# Reading a minibinder interface on molybdopterin synthase subunit 1

Let us begin with the surface our binder covered: a short helical stretch near the target's N terminus, a neighbouring hydrophobic patch bordered by charged residues, and a glycine-rich C-terminal tail. The target was bacterial molybdopterin synthase subunit 1, and the binder was a 94-residue miniprotein that met it with two helices.

The target sequence: MPIKVRIPTPLRTLTNGSDEVTVEGKSVKEVIDNLEANYNGIKERLCDENGQIRRFINFYVNEEDIRFKDNQETRVNDGDQVSIVPAIAGGAKE

The starting binder: HLSREEKIEKIGRIIARSIRNVARFAKEEGDPDDVDALLDMVALEFQSEMLEELGRPAELSVLKSFVTALYEDYVAGKITEEEIKKKVEEAARQ

This is the structural model for those sequences.
């Protein structure tokens, strides 16, 4: 069952203009790897050279910040939603 | 629905706020590599907004140079956030 991934405005040029895409994965790490497999260049925007999620990128699984869970090892189940939110966006509320 | 001038003002507001937020992040975290990656994200955000709101493709390297110069002037105290907004509006209007 695919995972829904919400794409922030800065990254939409990498996802062909889509604000939501679907990928497979059982962890945030797998979701990121599978995003890169389908959308070249997106992982280097989300992660640093060591494969760590950049400090200014917030990941949420069903609206829960993964920094308070297991970070990239956070499990993702079928039907879950992953949201990617850059800190410079000033928050989703604007 | 927004008029063309309202869309330009929106872009100016979004990008100026994003540059200010990069400066705030830099003061709190201080990692130069993260700042450069954040400025890449601002440039992508600017590119995405120009395409989505104005239908104008823009070269990423040009936008990166532009927002980096504004950021440097801003952190040096040479321009204000409002001046950034106006410069972004002028660039988007061209």
């Amino acid at each position: 069952m695919p995972i829904k991934v919400r794409i922030p405005t800065p990254l939409r040029t990498l996802t062909n203009g889509s604000d939501e895409v679907t990928v497979e994965g059982k962890s945030v790490k797998e979701v990121i790897d599978n995003l890169e497999a389908n959308y070249n260049g997106i992982k280097e925007r989300l992660c640093d050279e060591n494969g760590q999620i950049r400090r200014f990128i917030n990941f949420y699984v069903n609206e829960e910040d993964i920094r308070f869970k297991d970070n990239q090892e956070t499990r993702v189940n079928d039907g879950d939603q992953v949201s990617i939110v850059p800190a410079i966006a000033g928050g989703a509320k604007e | 629905h927004l008029s063309r001038e309202e869309k330009i003002e929106k872009i100016g507001r979004i990008i100026a706020r994003s540059i200010r937020n990069v400066a705030r992040f830099a003061k709190e975290e201080g990692d130069p590599d993260d700042v450069d990656a954040l400025l890449d994200m601002v440039a992508l955000e600017f590119q995405s907004e120009m395409l989505e709101e104005l239908g104008r493709p823009a070269e990423l390297s040009v936008l990166k140079s532009f927002v980096t110069a504004l950021y440097e002037d801003y952190v040096a105290g040479k321009i204000t956030e409002e001046e950034i907004k106006k410069k972004v509006e002028e660039a988007a209007r061209q």

Every structure and outcome here was computed, and none was measured at the bench. We will take the mutants in order, each built on the running best and compared with it. Mutations always refer to the binder.

## 1. L38A, S48T and E52Q

We started on helix 2. Binder L38 lay against target F56 and I88, S48 hydrogen-bonded to the backbone of target T9, and E52 grazed target R12.

The predicted effect on binding was strongly favorable, and this mutant became the running best. A38 touched only target F56, T48 kept the hydrogen bond, and Q52 stayed peripheral. Meanwhile, binder I14 and R17 reached the target's tail glycines. Less bulk at position 38 may have let helix 1 settle against the tail, although no single mutation could be credited.

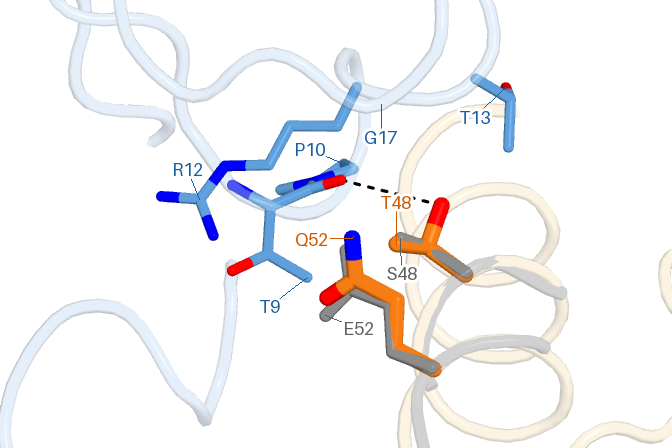
S48T and E52Q near target T9, R12 and G17, with old side chains gray, new ones orange and target residues blue. Only one of the repeated predictions is pictured each time, with dashes for its possible hydrogen bonds; a bond that most other predictions lack is treated as absent in the text.

## 2. N21R, A37V and T48A

On helix 1, N21 hydrogen-bonded to the backbone of target I88. On helix 2, A37 rested on target R54 and F56, and T48 bonded to target T9.

This variant was expected to bind less avidly than the running best, and was set aside. R21 bonded to the backbone of target A89 instead, V37 added target R45, and A48 only brushed target T9. Binder M41 also lost target I88. A disturbed hold on that isoleucine was one plausible cause.

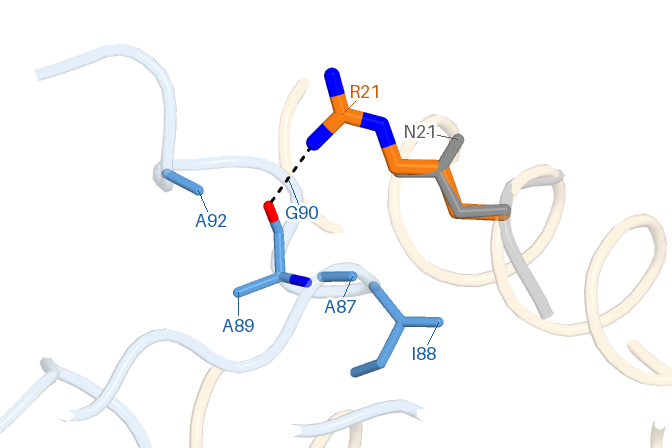
N21R beside target I88, A89 and G90.

## 3. M41E and E45Y

Now consider the middle of helix 2. M41 nestled among target P10, L11, R45, F56, P86 and I88. Binder E45 touched target P10 and A89 and hydrogen-bonded to the backbone of G90 and G91.

Once these mutations were introduced, the modelled interaction weakened sharply, and the running best stood. The mutant could not be placed reliably on the target, so there were no new contacts to read. Burying a charge among hydrophobic residues and removing the tail's hydrogen-bond partner could both have been costly.

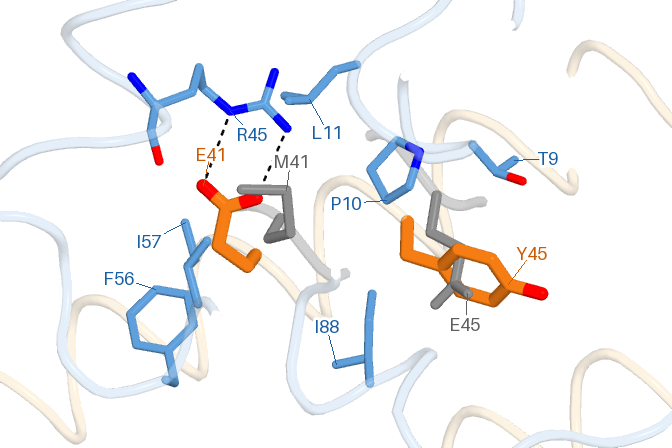
M41E and E45Y with target P10, L11, F56 and I88.

## 4. N21R, F25L and E45G

Binder N21 and E45 both held the backbone of the target's tail, while F25, on helix 1, leaned on target R55, F56 and I88.

Predicted engagement of the target waned, and the mutant was dropped. R21 touched target I88 and G90 without a hydrogen bond, L25 retained only target F56, and G45 scarcely reached target P10. Binder I14 and R17 lost their holds on the glycines too, suggesting a general loosening of the tail.

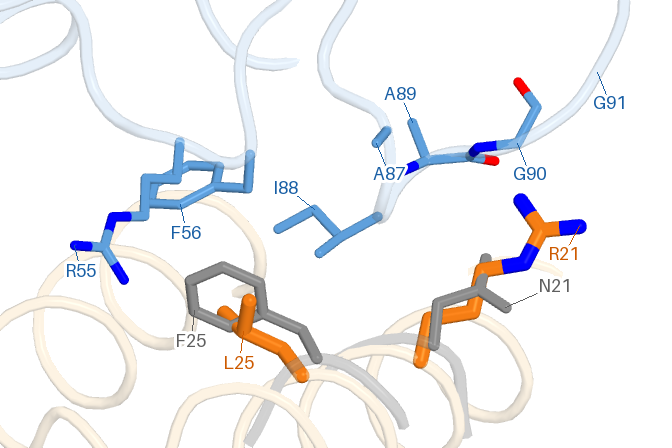
N21R and F25L against target R55, F56, I88 and G90.

## 5. T48A

Here T48, which touched target T9 and hydrogen-bonded to its backbone, changed alone.

T48A was predicted to strengthen binding, and it was carried forward. Alanine still sat against target T9, without the hydrogen bond. A hydroxyl must shed water to enter an interface, and perhaps this one never repaid that cost; alanine also suits a helix better than threonine does. In hindsight, mutant 2 probably suffered from its other mutations.

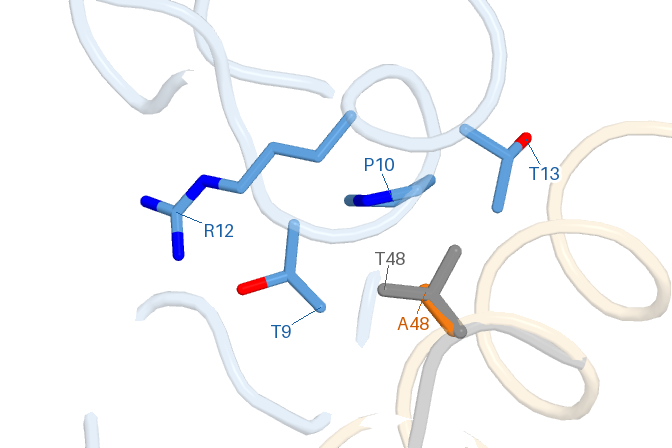
T48A next to target T9, P10, R12 and T13.

## 6. N21I and A48Y

N21 offered its amide to the backbone of target I88, and the new A48 lay on target T9.

What this pair did to computed binding was weaken it greatly, so neither mutation stayed. I21 touched target I88, but its side chain could not hydrogen-bond. Y48 extended to target R12. Binder I14 left the tail glycines, and binder D40 lost its salt bridge to target R45. The missing amide, the bulky ring or both may have been responsible.

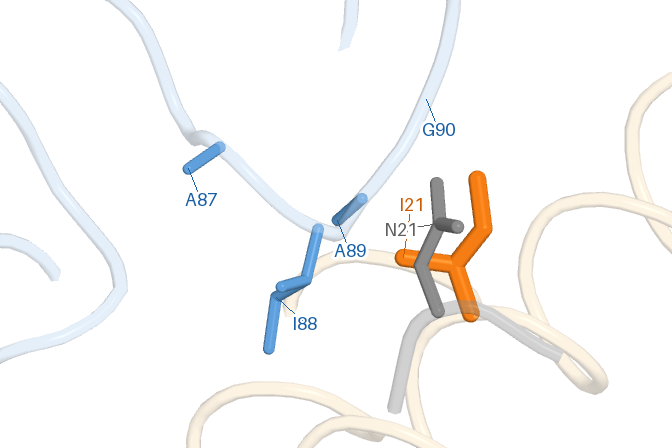
N21I alongside target A87, I88, A89 and G90.

## 7. N21I and D40E

The same replacement of N21, the partner of target I88, now came with a change at D40, which paired with target R45 from helix 2.

The predicted effect was strongly unfavorable, and the running best remained. E40 preserved the salt bridge, whereas I21 again lacked the hydrogen bond, and binder E45 lost its bond to target G90. Two large setbacks sharing N21I pointed toward the asparagine, though it was never changed alone.

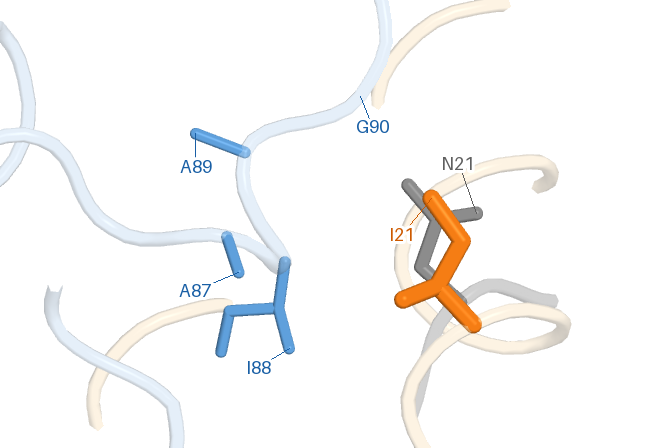
N21I and the target stretch from A87 to G90.

## 8. R13E and A48T

R13, on helix 1, formed a salt bridge with target E94, while A48 touched target T9.

This variant was predicted to bind less avidly than the running best, and was not kept. E13 found no stable partner, and T48 contacted target T9 and T13. Restoring threonine undid an earlier gain, so we could not tell how much the charge reversal added to the loss.

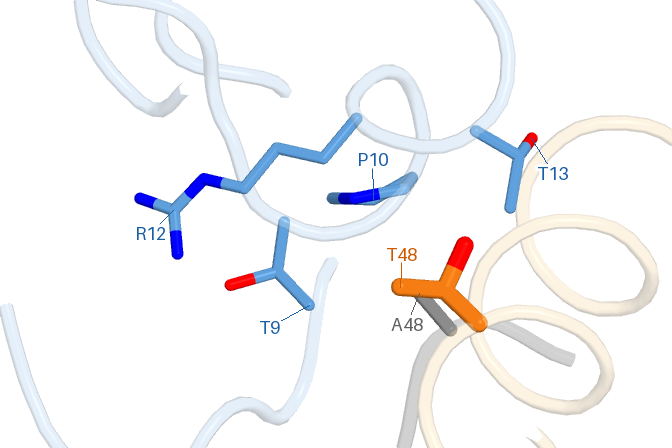
A48T facing target T9 and T13.

## 9. S18N and M41F

S18, on helix 1, hydrogen-bonded to the backbone of target G90, and M41 filled the hydrophobic patch.

With both mutations in place, the modelled interaction weakened, and they were discarded. N18 merely skimmed target I88 and A89. F41 kept most of methionine's neighbours but exchanged target I88 for I57, and binder I14 and R17 slipped off the glycines. The rigid ring may have fitted less well than flexible methionine, or asparagine may have displaced the tail.

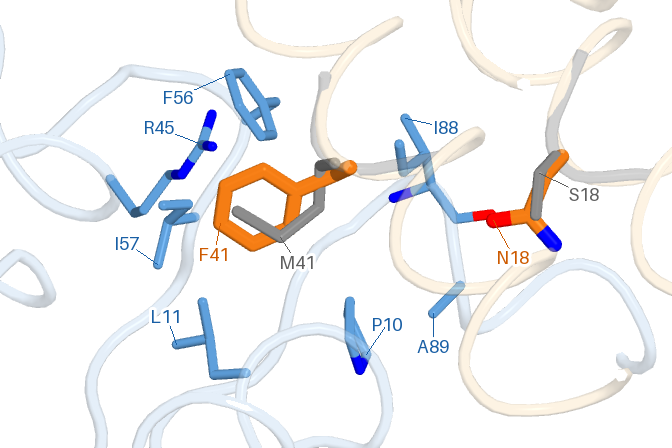
M41F and S18N among target P10, F56, I57, I88 and A89.

## 10. A38Y

Back at position 38, the binder's alanine touched just target F56.

Computed engagement waned steeply, and alanine stayed. Yet notice that tyrosine added target A87 and I88, even hydrogen-bonding to the A87 backbone. At the same time, binder I14 and R17 lost contact with the tail glycines. This mirrored mutant 1, and suggested that bulk here gained local contacts at the expense of the tail's fit against helix 1.

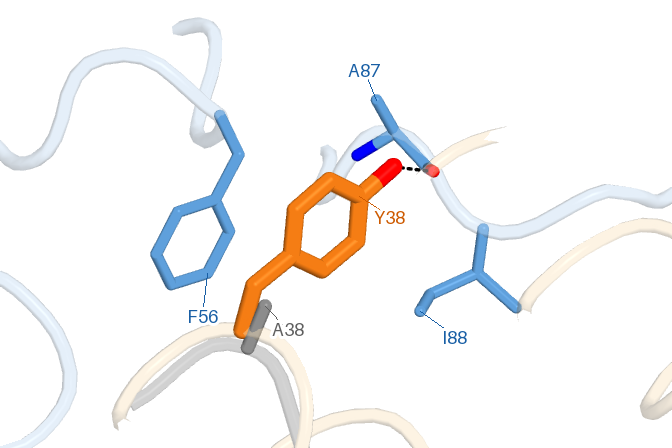
A38Y with target F56, A87 and I88.

## 11. R13K, L44M and E49K

Binder R13 paired with target E94. On helix 2, L44 rested on target P10 and R45, and E49 lightly touched target T9.

Together, these mutations were predicted to weaken binding, and none was retained. M44 added target L14 and K49 settled on target T9, but K13 had no lasting partner, and binder D40 lost its bridge to target R45. The lost salt bridges may have outweighed the extra packing.

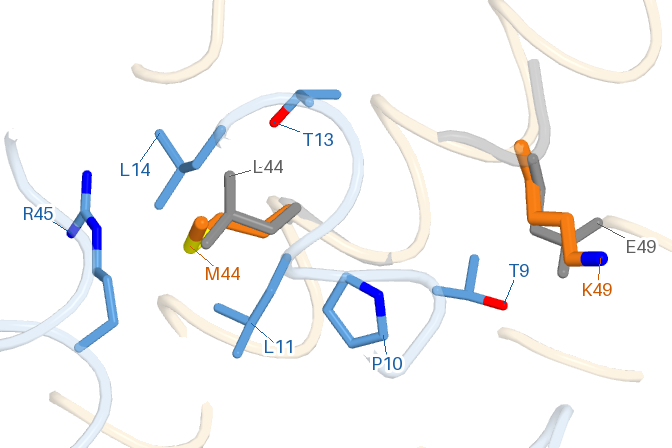
L44M and E49K near target T9, P10, L14 and R45.

## 12. D34I and Q47H

Both helix 2 residues lay at the rim: D34 brushed target R54 and F56, and Q47 brushed target T13.

What these changes did, in the prediction, was weaken binding, leaving the running best in place. I34 now pressed on target F56 and H47 on target T13, while binder M41 lost target R45. The contacts did not clearly explain the result.

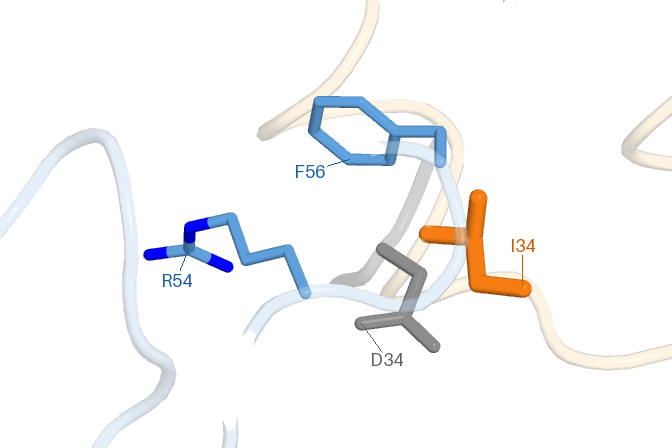
D34I beside target R54 and F56.

## 13. E45Q

Binder E45, lying on target P10 and A89 and bonded to the backbone of G90 and G91, exchanged its carboxylate for an amide.

The computed effect on binding was strongly unfavorable, so glutamate remained. Q45 touched target T9 and P10 but made neither tail bond. Because the two side chains are nearly the same size, the likely difference was chemical: a charged carboxylate can accept strong hydrogen bonds from backbone NH groups through both oxygens.

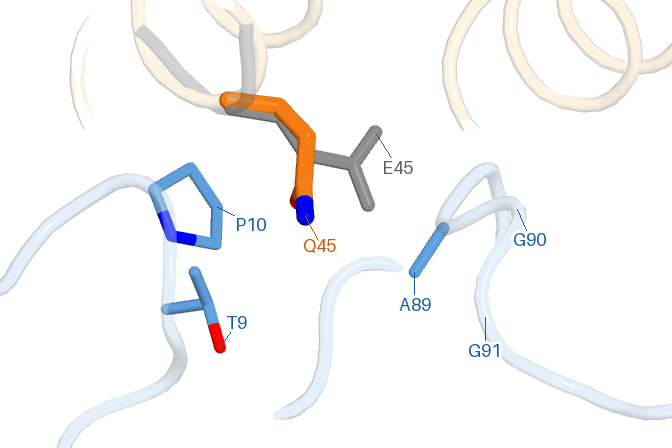
E45Q with target P10, A89, G90 and G91.

## 14. Q52W

Farther along helix 2, Q52 made only glancing contact with target T9 and R12.

The variant was expected to bind about as well as the running best, which kept its glutamine. Tryptophan did lie against target R12 and G17, but added contact at this edge apparently counted for little.

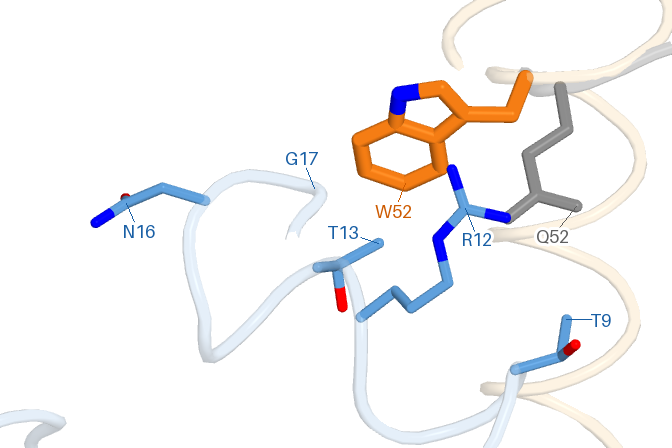
Q52W near target T9, R12 and G17.

## 15. D33K and D34E

At the other end of helix 2, D33 had no consistent partner, and D34 hardly reached target R54 and F56.

Once the pair was introduced, the predicted interaction strengthened, giving a new running best. K33 formed a salt bridge with target E49, and E34 formed one with target R54, despite sitting near the like-charged target D48. Better charge matching probably helped, though the two contributions were not separated.

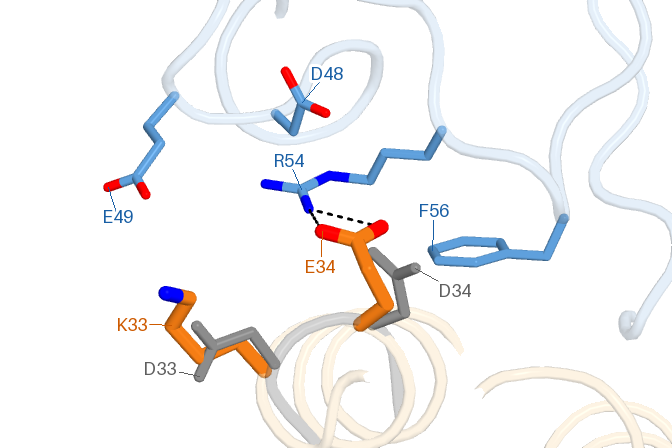
D33K and D34E opposite target D48, E49 and R54.

## 16. K33Y and E45K

Binder K33 now paired with target E49, and binder E45 still held the backbone of target G90 and G91.

Modelled engagement fell off sharply, and the mutant was rejected. Y33 made no persistent contact, K45 kept only target P10, and binder R13 and I14 lost contacts with the tail. Given mutant 13, losing the carboxylate could have accounted for much of this.

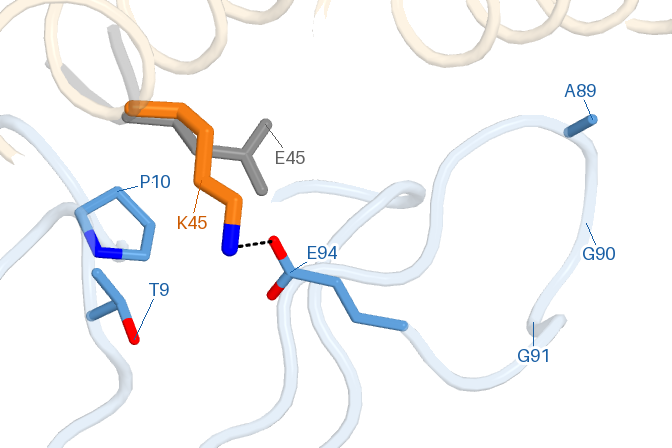
E45K beside target P10, G90, G91 and E94.

## What this target wants from a binder

The overall best was mutant 15, which carried D33K, D34E, L38A, S48A and E52Q relative to the start. It was predicted to bind far better than the starting binder, with a confidently modelled interface.

Its sequence: HLSREEKIEKIGRIIARSIRNVARFAKEEGDPKEVDAALDMVALEFQAEMLQELGRPAELSVLKSFVTALYEDYVAGKITEEEIKKKVEEAARQ

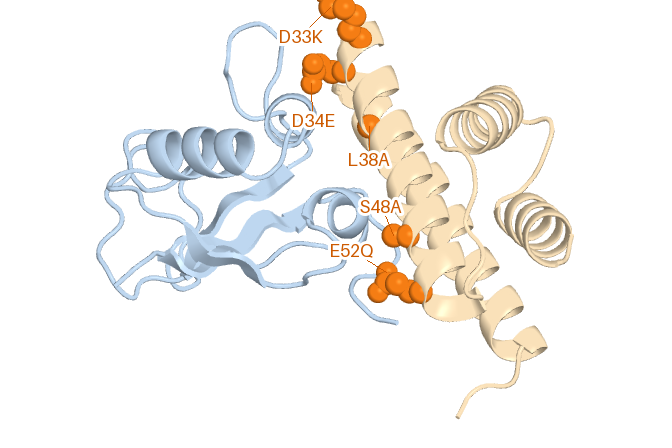
The whole final complex, with the target pale blue, the binder pale orange and side chains that differ from the start as orange spheres.

So what should we take home? The predictions favored a binder that covered the hydrophobic patch while holding the tail by its backbone. For the patch, that meant flexible, nonpolar M41, supported by binder F25 and L44. For the tail, it meant glutamate at binder position 45 and, on evidence from combined mutations, asparagine at 21 and serine at 18.

They also favored small alanines at binder positions 38 and 48, and complementary charges around the rim, where binder R13, K33, E34 and D40 met target E94, E49, R54 and R45, respectively. Position 52 tolerated a large ring without benefit.

The designs they disfavored put a charge at 41, placed tyrosine at 38 or 48, or gave up the side chains that hydrogen-bonded to the tail. Extra contacts were no guarantee of better predicted binding, especially when they cost the binder its hold on that tail.